Student: The target is a PaaI family thioesterase from Alphaproteobacteria: MKHPANERPVATLEIMKQVVKQSPFCGHIGADVTACADGFAEVKLPFDATLAQHHGFLHGGLIGFLADTAMSWAAASVAGDVLTSEFRVHLLAPGRGETFFGRGHVIKAGRRQIVTRADVIAVRDGAEKLIATGTGTIMPVNIEGQS
The starting antibody Fv is: VH: EVKLEESGGGLVQPGGSMKLSCAASGFTLKHQIIDWVRQSPEKGLEWVAEIEGKFNDFAIHYAESVKGRFTVSRDDSKSSVYLQMNSLRAEDTGIYYCSGFNMQYWGQGTLVTVSA VL: QVVLTQSPGIMSASPGEKVTITCSASSSVGDIYWFQQKPGTSPKLWIYSTSNLASGVPARFRGSGSGTSYSLTISRMEAEDAATYYCQQDYSYPLTFGGGTKLEIK

A model of the two together, with the target as the first chain:
């Protein structure tokens, strides 16, 4: 696809809702976007037993997914197309809950890189618990024909 | 669609002042870095100034040749960036562009002529 | 400040010829950007981060280099490639451009 003249330059909730609906991976695991604007993004993942590791907790890879995706979408909401350069998460508690959220925030956005943070939250019996926290470096990219 | 449009250029005498505007549309300006770049036959393309977005504290940088004479400002509610040019010199003559998204988008330019 | 020196200043090429334009930096830079400009128009981002083609740029263009030595190459010149090409660095303030290379079609 060549330069679509009418595409918006940054991610919005409306844009990300469409991206998620067309993502086989997000459809497979049940992930959804619930906020994306002004340097903030929220990713929602309802728990399902097929997402568990062998002890019955949410797979650690999906905890990483929630953090990285929230950071990347938060960055995209201010800078447009981005790629993750690196991120680190600290696992603070087991992934026990009915629903999980990744909440990403832009900390600093310069010409060449965007520094972000994310928290991963488990909801169990109506209560939120912080189960992971992390930071990441996200890189703005110039658009190369969108797929 | 992302668009940038410069205005405010014209003829001015040495020592005079002029204010350029860069109107942005198709995106939310407050998060974006905007650069002013000028072009003349003698010097080609020359970076003039930059104003960064909210998440870098709206930091401003100037080329040494304009520092103290030019001031960049922004009004995100009007989706505009401004270049106030004072104490103008003949060497400031050129076409002035604003650009955004790591210079992916450029306006059409506005001509500034500093001549007695 | 980093001075970018482009070579040649002007050149001509026939359709199908390989074209190479160079950009030399006075000190090491991380990446170089290239802009194409045709008369009466604004510069267009052509190559970003040394080697990545901007959207809509034909595959016959290639960017390469590192440190202080960079180049833009056209594998086979076409008439539409006639333009002025500028290199640019944003590694350090002030941002600087090369003096330009005017590429003409024979």
């Amino acid at each position: 696809m060549k330069h679509p003249a009418n595409e918006r330059p940054v991610a919005t909730l409306e844009i990300m809702k469409q991206v998620v609906k067309q993502s086989p991976f997000c459809g497979h695991i049940g992930a959804d976007v619930t906020a994306c604007a002004d340097g903030f993004a929220e990713v929602k993942l309802p728990f399902d037993a097929t997402l568990a590791q062998h002890h019955g907790f949410l797979h650690g890879g999906l905890i990483g997914f929630l953090a990285d995706t929230a950071m990347s979408w938060a960055a995209a909401s201010v800078a447009g197309d981005v790629l993750t350069s690196e991120f680190r998460v600290h696992l603070l508690a087991p992934g026990r809950g009915e629903t999980f959220f990744g909440r990403g925030h832009v900390i600093k956005a310069g010409r060449r890189q965007i520094v972000t943070r994310a928290d991963v939250i488990a909801v169990r019996d109506g209560a939120e618990k912080l189960i992971a926290t992390g930071t990441g470096t996200i890189m703005p990219v110039n658009i190369e024909g969108q797929s | 669609e992302v668009k940038l449009e410069e205005s405010g250029g014209g003829l001015v005498q040495p020592g005079g002042s002029m204010k350029l505007s860069c109107a942005a549309s198709g995106f939310t300006l407050k998060h974006q870095i905007i650069d002013w770049v000028r072009q003349s036959p003698e010097k080609g393309l020359e970076w003039v100034a930059e104003i960064e977005g909210k998440f870098n504290d709206f930091a401003i940088h100037y080329a040494e040749s304009v520092k103290g004479r030019f001031t960049v400002s922004r009004d995100d509610s009007k989706s505009s960036v401004y270049l106030q040019m004072n104490s103008l010199r003949a060497e400031d003559t050129g076409i002035y562009y604003c650009s955004g998204f790591n210079m992916q988008y450029w306006g059409q330019g506005t001509l500034v002529t500093v001549s007695a | 400040q980093v001075v970018l020196t482009q070579s040649p200043g002007i050149m001509s090429a026939s359709p199908g010829e390989k074209v190479t334009i160079t950009c030399s930096a006075s000190s090491s830079v991380g990446d170089i950007y290239w802009f194409q400009q045709k008369p009466g128009t604004s510069p267009k981002l052509w190559i970003y981060s040394t080697s990545n083609l901007a959207s809509g740029v034909p595959a016959r263009f290639r960017g390469s280099g590192s440190g202080t030595s960079y180049s833009l190459t056209i594998s086979r010149m076409e008439a539409e490639d006639a333009a002025t090409y500028y290199c640019q660095q944003d590694y350090s303030y002030p941002l600087t451009f090369g003096g330009g290379t005017k590429l003409e079609i024979k």

Tutor: All structures and binding changes here are a computational model's predictions, not observations.

Student: Numbering each chain sequentially, with H: for heavy, L: for light and no prefix for the target, how does the H:N102R, L:G30E variant stack up against the start?

Tutor: Ahead in predicted binding, so it becomes the current lead. In CDR-H3, H:R102 rests against P140, which the asparagine only grazes. In CDR-L1, L:E30 forms a salt bridge with R112, where glycine has no steady contact. Either could outweigh the lost bridge between H:K30 and D38.

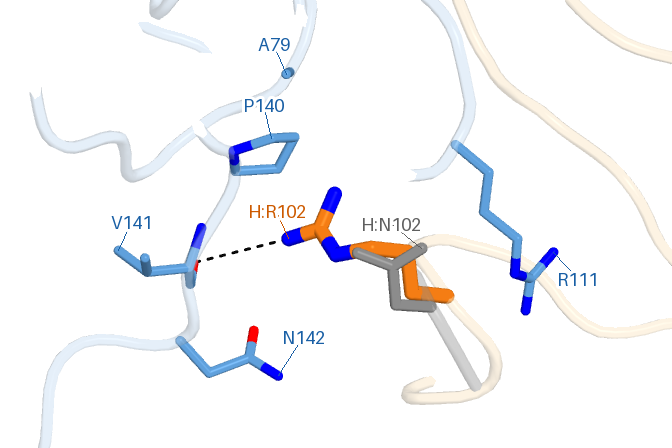
H:N102R near R111, P140 and N142, with the old side chain gray, the new one orange and target residues blue. Here and below, any dashes link polar atoms that lie close in one sampled model; the text follows the consensus of the predictions, so the two can differ.

Student: True or false: the L:A54V variant and the current lead bind about equally?

Tutor: False; it is predicted to bind better and is kept. Alanine has no steady contact, and valine only brushes the N142 to G145 loop, so the benefit may be indirect. H:F101 and H:W106 gain backbone hydrogen bonds to N142 and Q146, respectively, and H:Y105 meets Q146, although L:Y48 loses its bond to N142.

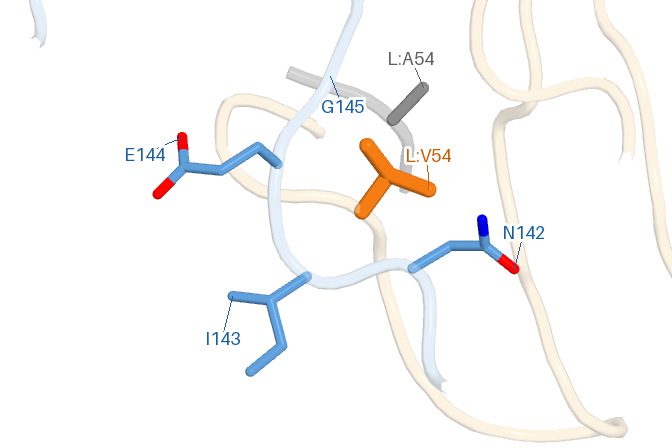
L:A54V beside N142, I143, E144 and G145.

Student: How would you describe the impact of H:R102G with L:L95T?

Tutor: Most likely strongly negative for modelled binding, so the lead stays. H:R102 lies against R111 and P140, and L:L95 in CDR-L3 against R111. Smaller residues may remove that support, but the variant cannot be placed reliably, so its contacts are unknown.

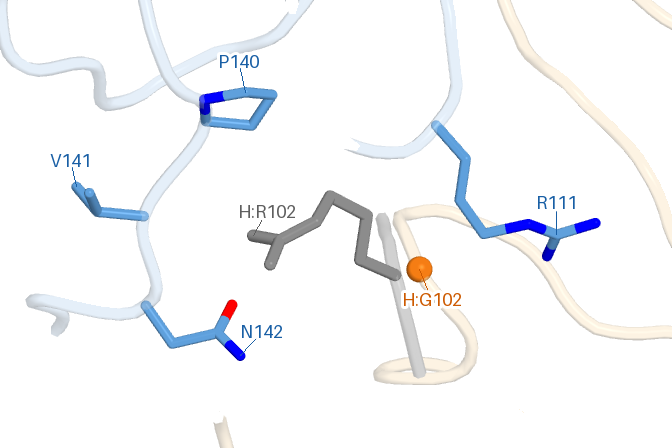
H:R102G with R111, P140, V141 and N142.

Student: How does a variant with H:H31N, H:M103E, L:I32V and L:Y91K compare with the current lead?

Tutor: It is predicted to come out ahead, and all four carry forward. H:E103 turns methionine's faint contact with positively charged R111 into a salt bridge, and L:K91 sits closer against R112 than tyrosine. H:N31 keeps the hydrogen bond to D38 but gives up packing with D38 and V78, while H:K54 gains a bridge to D38. Neither residue at L:32 makes steady contact. Charge pairing plausibly helps, but no substitution is isolated.

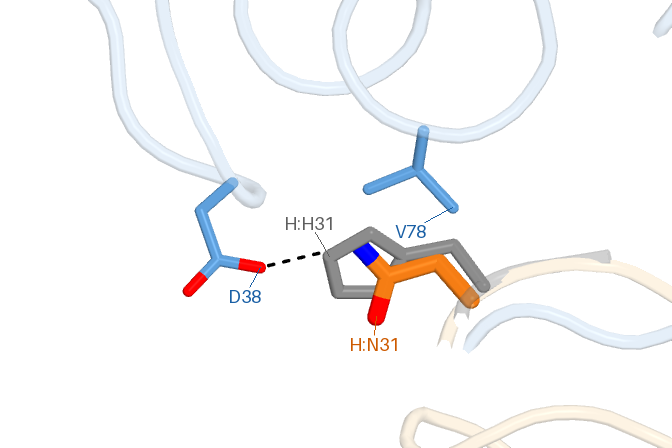
H:H31N beside D38 and V78.

Student: Suppose I claim that H:G26Y with H:D57V leaves binding about equal.

Tutor: False; predicted binding is worse, and both are dropped. Valine removes the salt bridge from H:D57 in CDR-H2 to K108. H:Y26, like glycine, only skims the region around P9, apparently offering little in return.

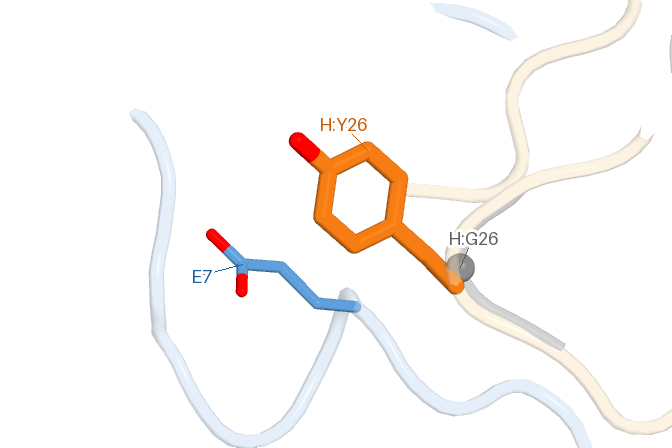
H:G26Y near E7.

Student: What effect do H:F27Y and H:R102G have?

Tutor: A large predicted loss, so neither is kept. In the lead, H:F27 covers P9, while H:R102 contacts R111 and P140 and bonds to the V141 backbone. No trustworthy arrangement emerges for the variant. That recurring problem casts suspicion on H:G102, though it never appears alone.

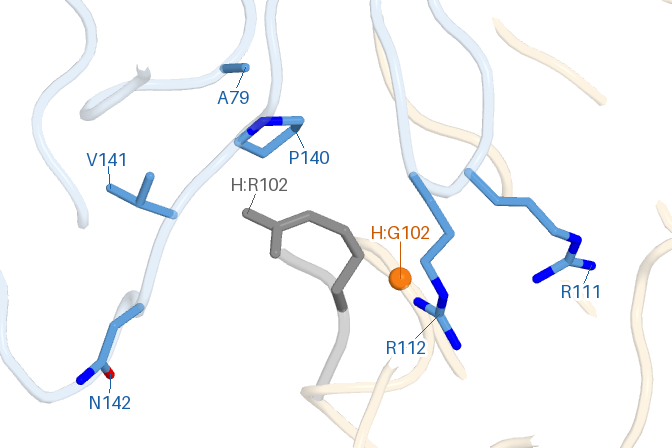
H:R102G amid R111, R112, P140 and V141.

Student: Where does the combination of H:K54R, H:R102N, H:E103M and L:K91Y stand?

Tutor: Far behind the current lead in computed binding. H:R54 still bridges to D38, but the others restore starting residues. H:N102 bonds to N142 without arginine's packing, H:M103 cannot bridge to R111, and L:Y91 hardly reaches R112. L:D90 also loses its R111 bridge, suggesting a loosened hold on these target arginines.

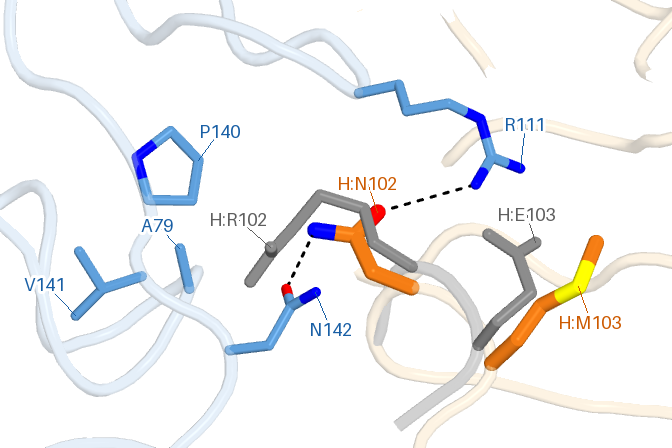
H:R102N and H:E103M near R111, P140 and N142.

Student: Is it true that the H:K54R, L:Y48M variant matches the current lead?

Tutor: No, it is expected to bind worse and is set aside. H:R54 trades the D38 salt bridge for a bond to its backbone. In the framework, L:M48 retains tyrosine's contacts with V141 and N142 but not I143. CDR-H3 also loses hydrogen bonds to V141 and N142, so the ring may help position that target loop.

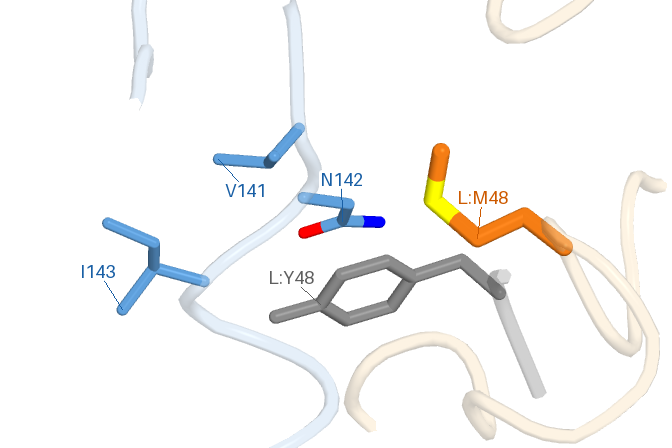
L:Y48M alongside V141, N142 and I143.

Student: What is the impact of H:K30R with H:E52H?

Tutor: Most likely positive for predicted binding, making this the current lead. In CDR-H2, H:H52 settles against G110 and R111, which glutamate only brushes. H:R30 loses lysine's marginal contact with D38. The fit of the histidine ring seems the likelier explanation, though the two come together.

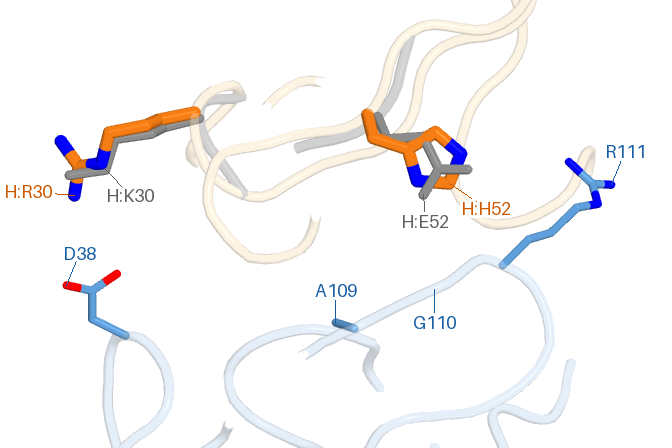
H:E52H and H:K30R with D38, G110 and R111.

Student: How does H:F55S with H:N56D measure up?

Tutor: Far behind in the prediction, so the lead holds. H:F55 in CDR-H2 nestles among D38, G39, V78, V106 and A109; serine keeps only the backbone hydrogen bond to A109. H:D56 improves on asparagine's light contacts, bridging to K108 and meeting A109, but that apparently cannot replace a ring covering a largely nonpolar patch.

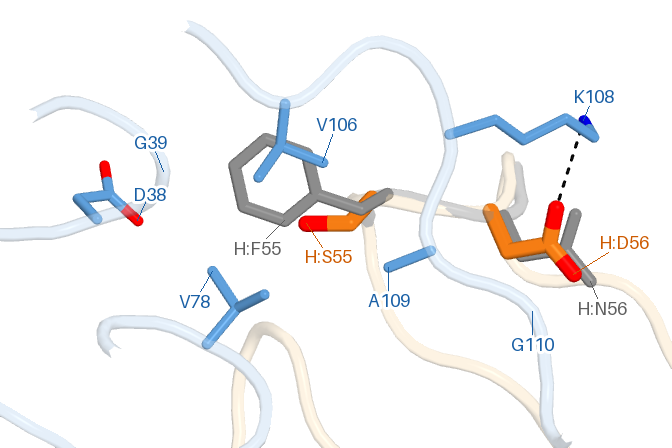
H:F55S and H:N56D near V78, V106, K108 and A109.

Student: True or false: H:R102H with L:S55A makes little difference?

Tutor: False; modelled binding is far worse, and both are discarded. H:H102 contacts R111 and bonds to its backbone but loses P140 and N142. In CDR-L2, L:A55 loses serine's backbone bond with I143 and contact with E144. H:F101 and H:Q104 lose bonds there too, suggesting that the target's C-terminal loop is held less well.

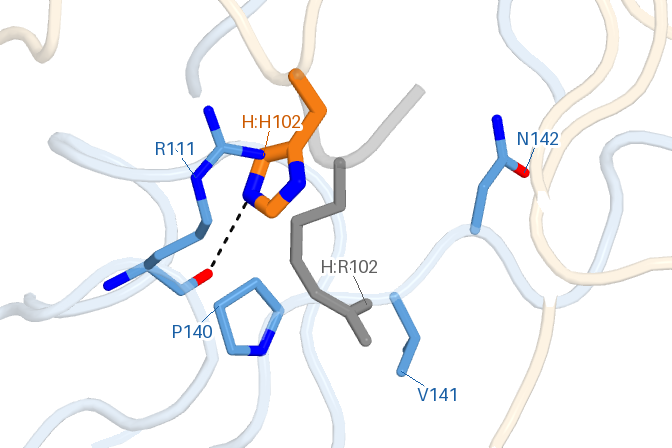
H:R102H beside R111, P140, V141 and N142.

Student: How would you describe the effect of H:F55Y, H:R102Y, L:Y48Q and L:D90W?

Tutor: Negative, by prediction, so none is retained. H:Y55 preserves the ring's contacts and adds a bond to the D38 backbone. H:Y102 still lies against R111 and P140 but loses the N142 bond, while L:Q48 exchanges I143 contact for a bond to the N142 backbone. L:W90 in CDR-L3 touches R111 and R112 without aspartate's salt bridges, a plausible cost.

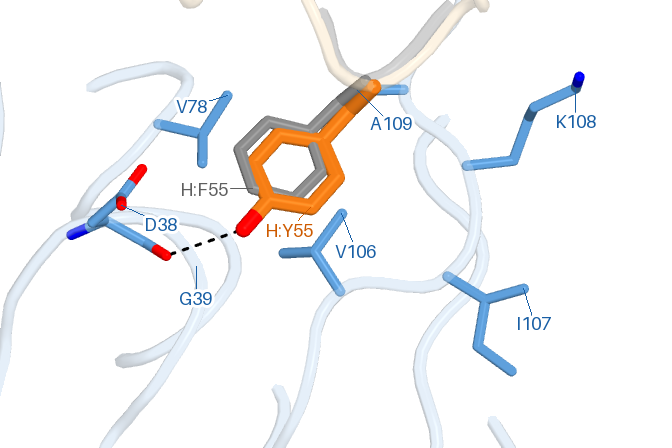
H:F55Y among D38, G39, V78, V106 and A109.

Student: How does H:H52E with L:K91S fare against the current lead?

Tutor: It falls behind in computed binding and is dropped. Restoring glutamate gives up the close fit against G110 and R111, while either residue at L:91 only grazes R112. This again points toward histidine at H:52, without isolating it.

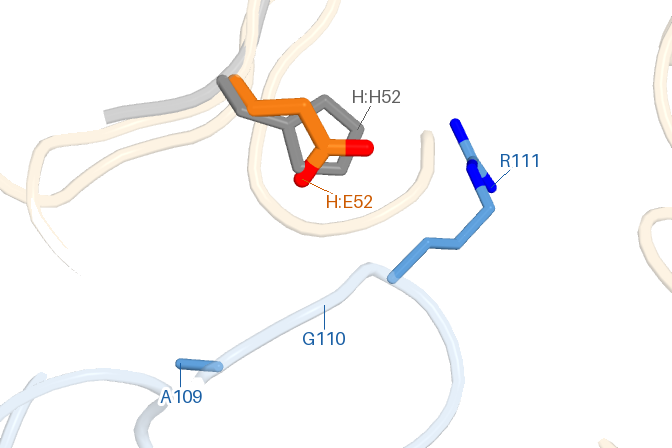
H:H52E near A109, G110 and R111.

Student: My claim is that the H:K54R, H:R102P variant binds about as well as the current lead.

Tutor: False; it is predicted to bind far worse, so the lead remains. H:R54 again swaps the D38 bridge for a bond to its backbone. H:P102 leaves R111, P140 and N142 for R8, V10, V78 and A79 as the antibody shifts. Proline's rigid backbone may reshape CDR-H3.

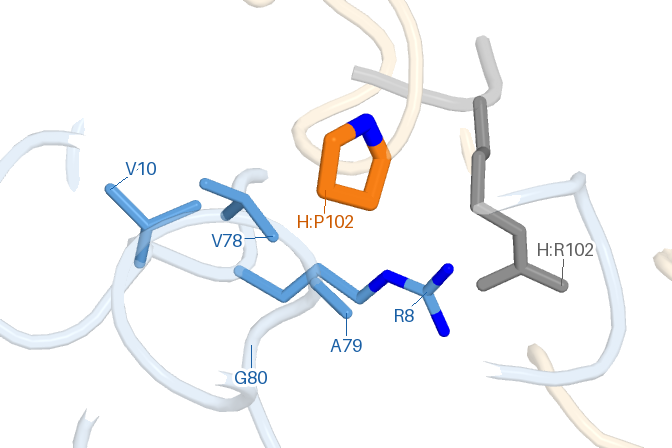
H:R102P near R8, V10, V78 and A79, with the old binder overlaid on the new pose.

Student: What impact do H:I33L, H:D35N, H:F101Y and L:L95F have?

Tutor: A strongly negative one on expected binding, so none is adopted. H:L33 and L:F95 still flank R111, but neutral H:N35 reduces a salt bridge with it to a hydrogen bond. H:Y101 keeps V10 while losing P9 and N142. The whole antibody also moves, making the cause hard to assign.

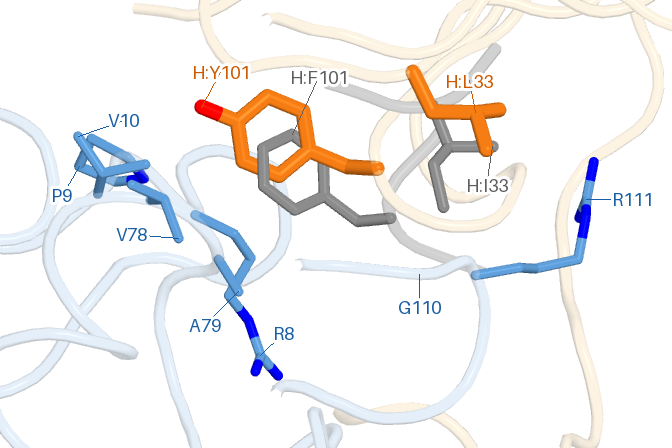
H:F101Y and H:I33L with P9, V10 and R111.

Student: Which design is best overall?

Tutor: The one carrying H:K30R, H:H31N, H:E52H, H:N102R, H:M103E, L:G30E, L:I32V, L:A54V and L:Y91K. It is predicted to bind far better than the start, with a confidently modelled interface: VH: EVKLEESGGGLVQPGGSMKLSCAASGFTLRNQIIDWVRQSPEKGLEWVAEIHGKFNDFAIHYAESVKGRFTVSRDDSKSSVYLQMNSLRAEDTGIYYCSGFREQYWGQGTLVTVSA VL: QVVLTQSPGIMSASPGEKVTITCSASSSVEDVYWFQQKPGTSPKLWIYSTSNLVSGVPARFRGSGSGTSYSLTISRMEAEDAATYYCQQDKSYPLTFGGGTKLEIK

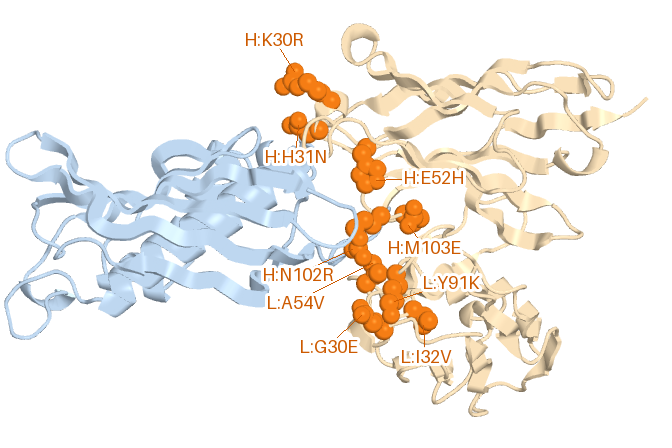
The final complex, with the target pale blue, the binder pale orange and side chains differing from the start as orange spheres.

Student: So what does this target want from a binder?

Tutor: The predictions favor acidic side chains facing its basic residues: H:D35, H:E50, H:E103 and L:D90 around R111, L:E30 and L:D90 at R112, and H:D57 at K108. Acidic D38 pairs with H:K54 and polar H:N31.

They also favor rings: H:F55 on the V78 and V106 patch, H:F101 over P9 and V10, H:H52 against G110 and R111, and L:Y48 along V141 to I143. Valine at L:54 appears to help engage that C-terminal loop, and arginine at H:102 combines packing against R111 and P140 with hydrogen bonding.

Most of this is inferred from combined substitutions, but the predictions argue against replacing H:R102, especially with something short or rigid, removing the ring at H:55, neutralizing the acidic partners, or sacrificing hydrogen bonds to the C-terminal loop.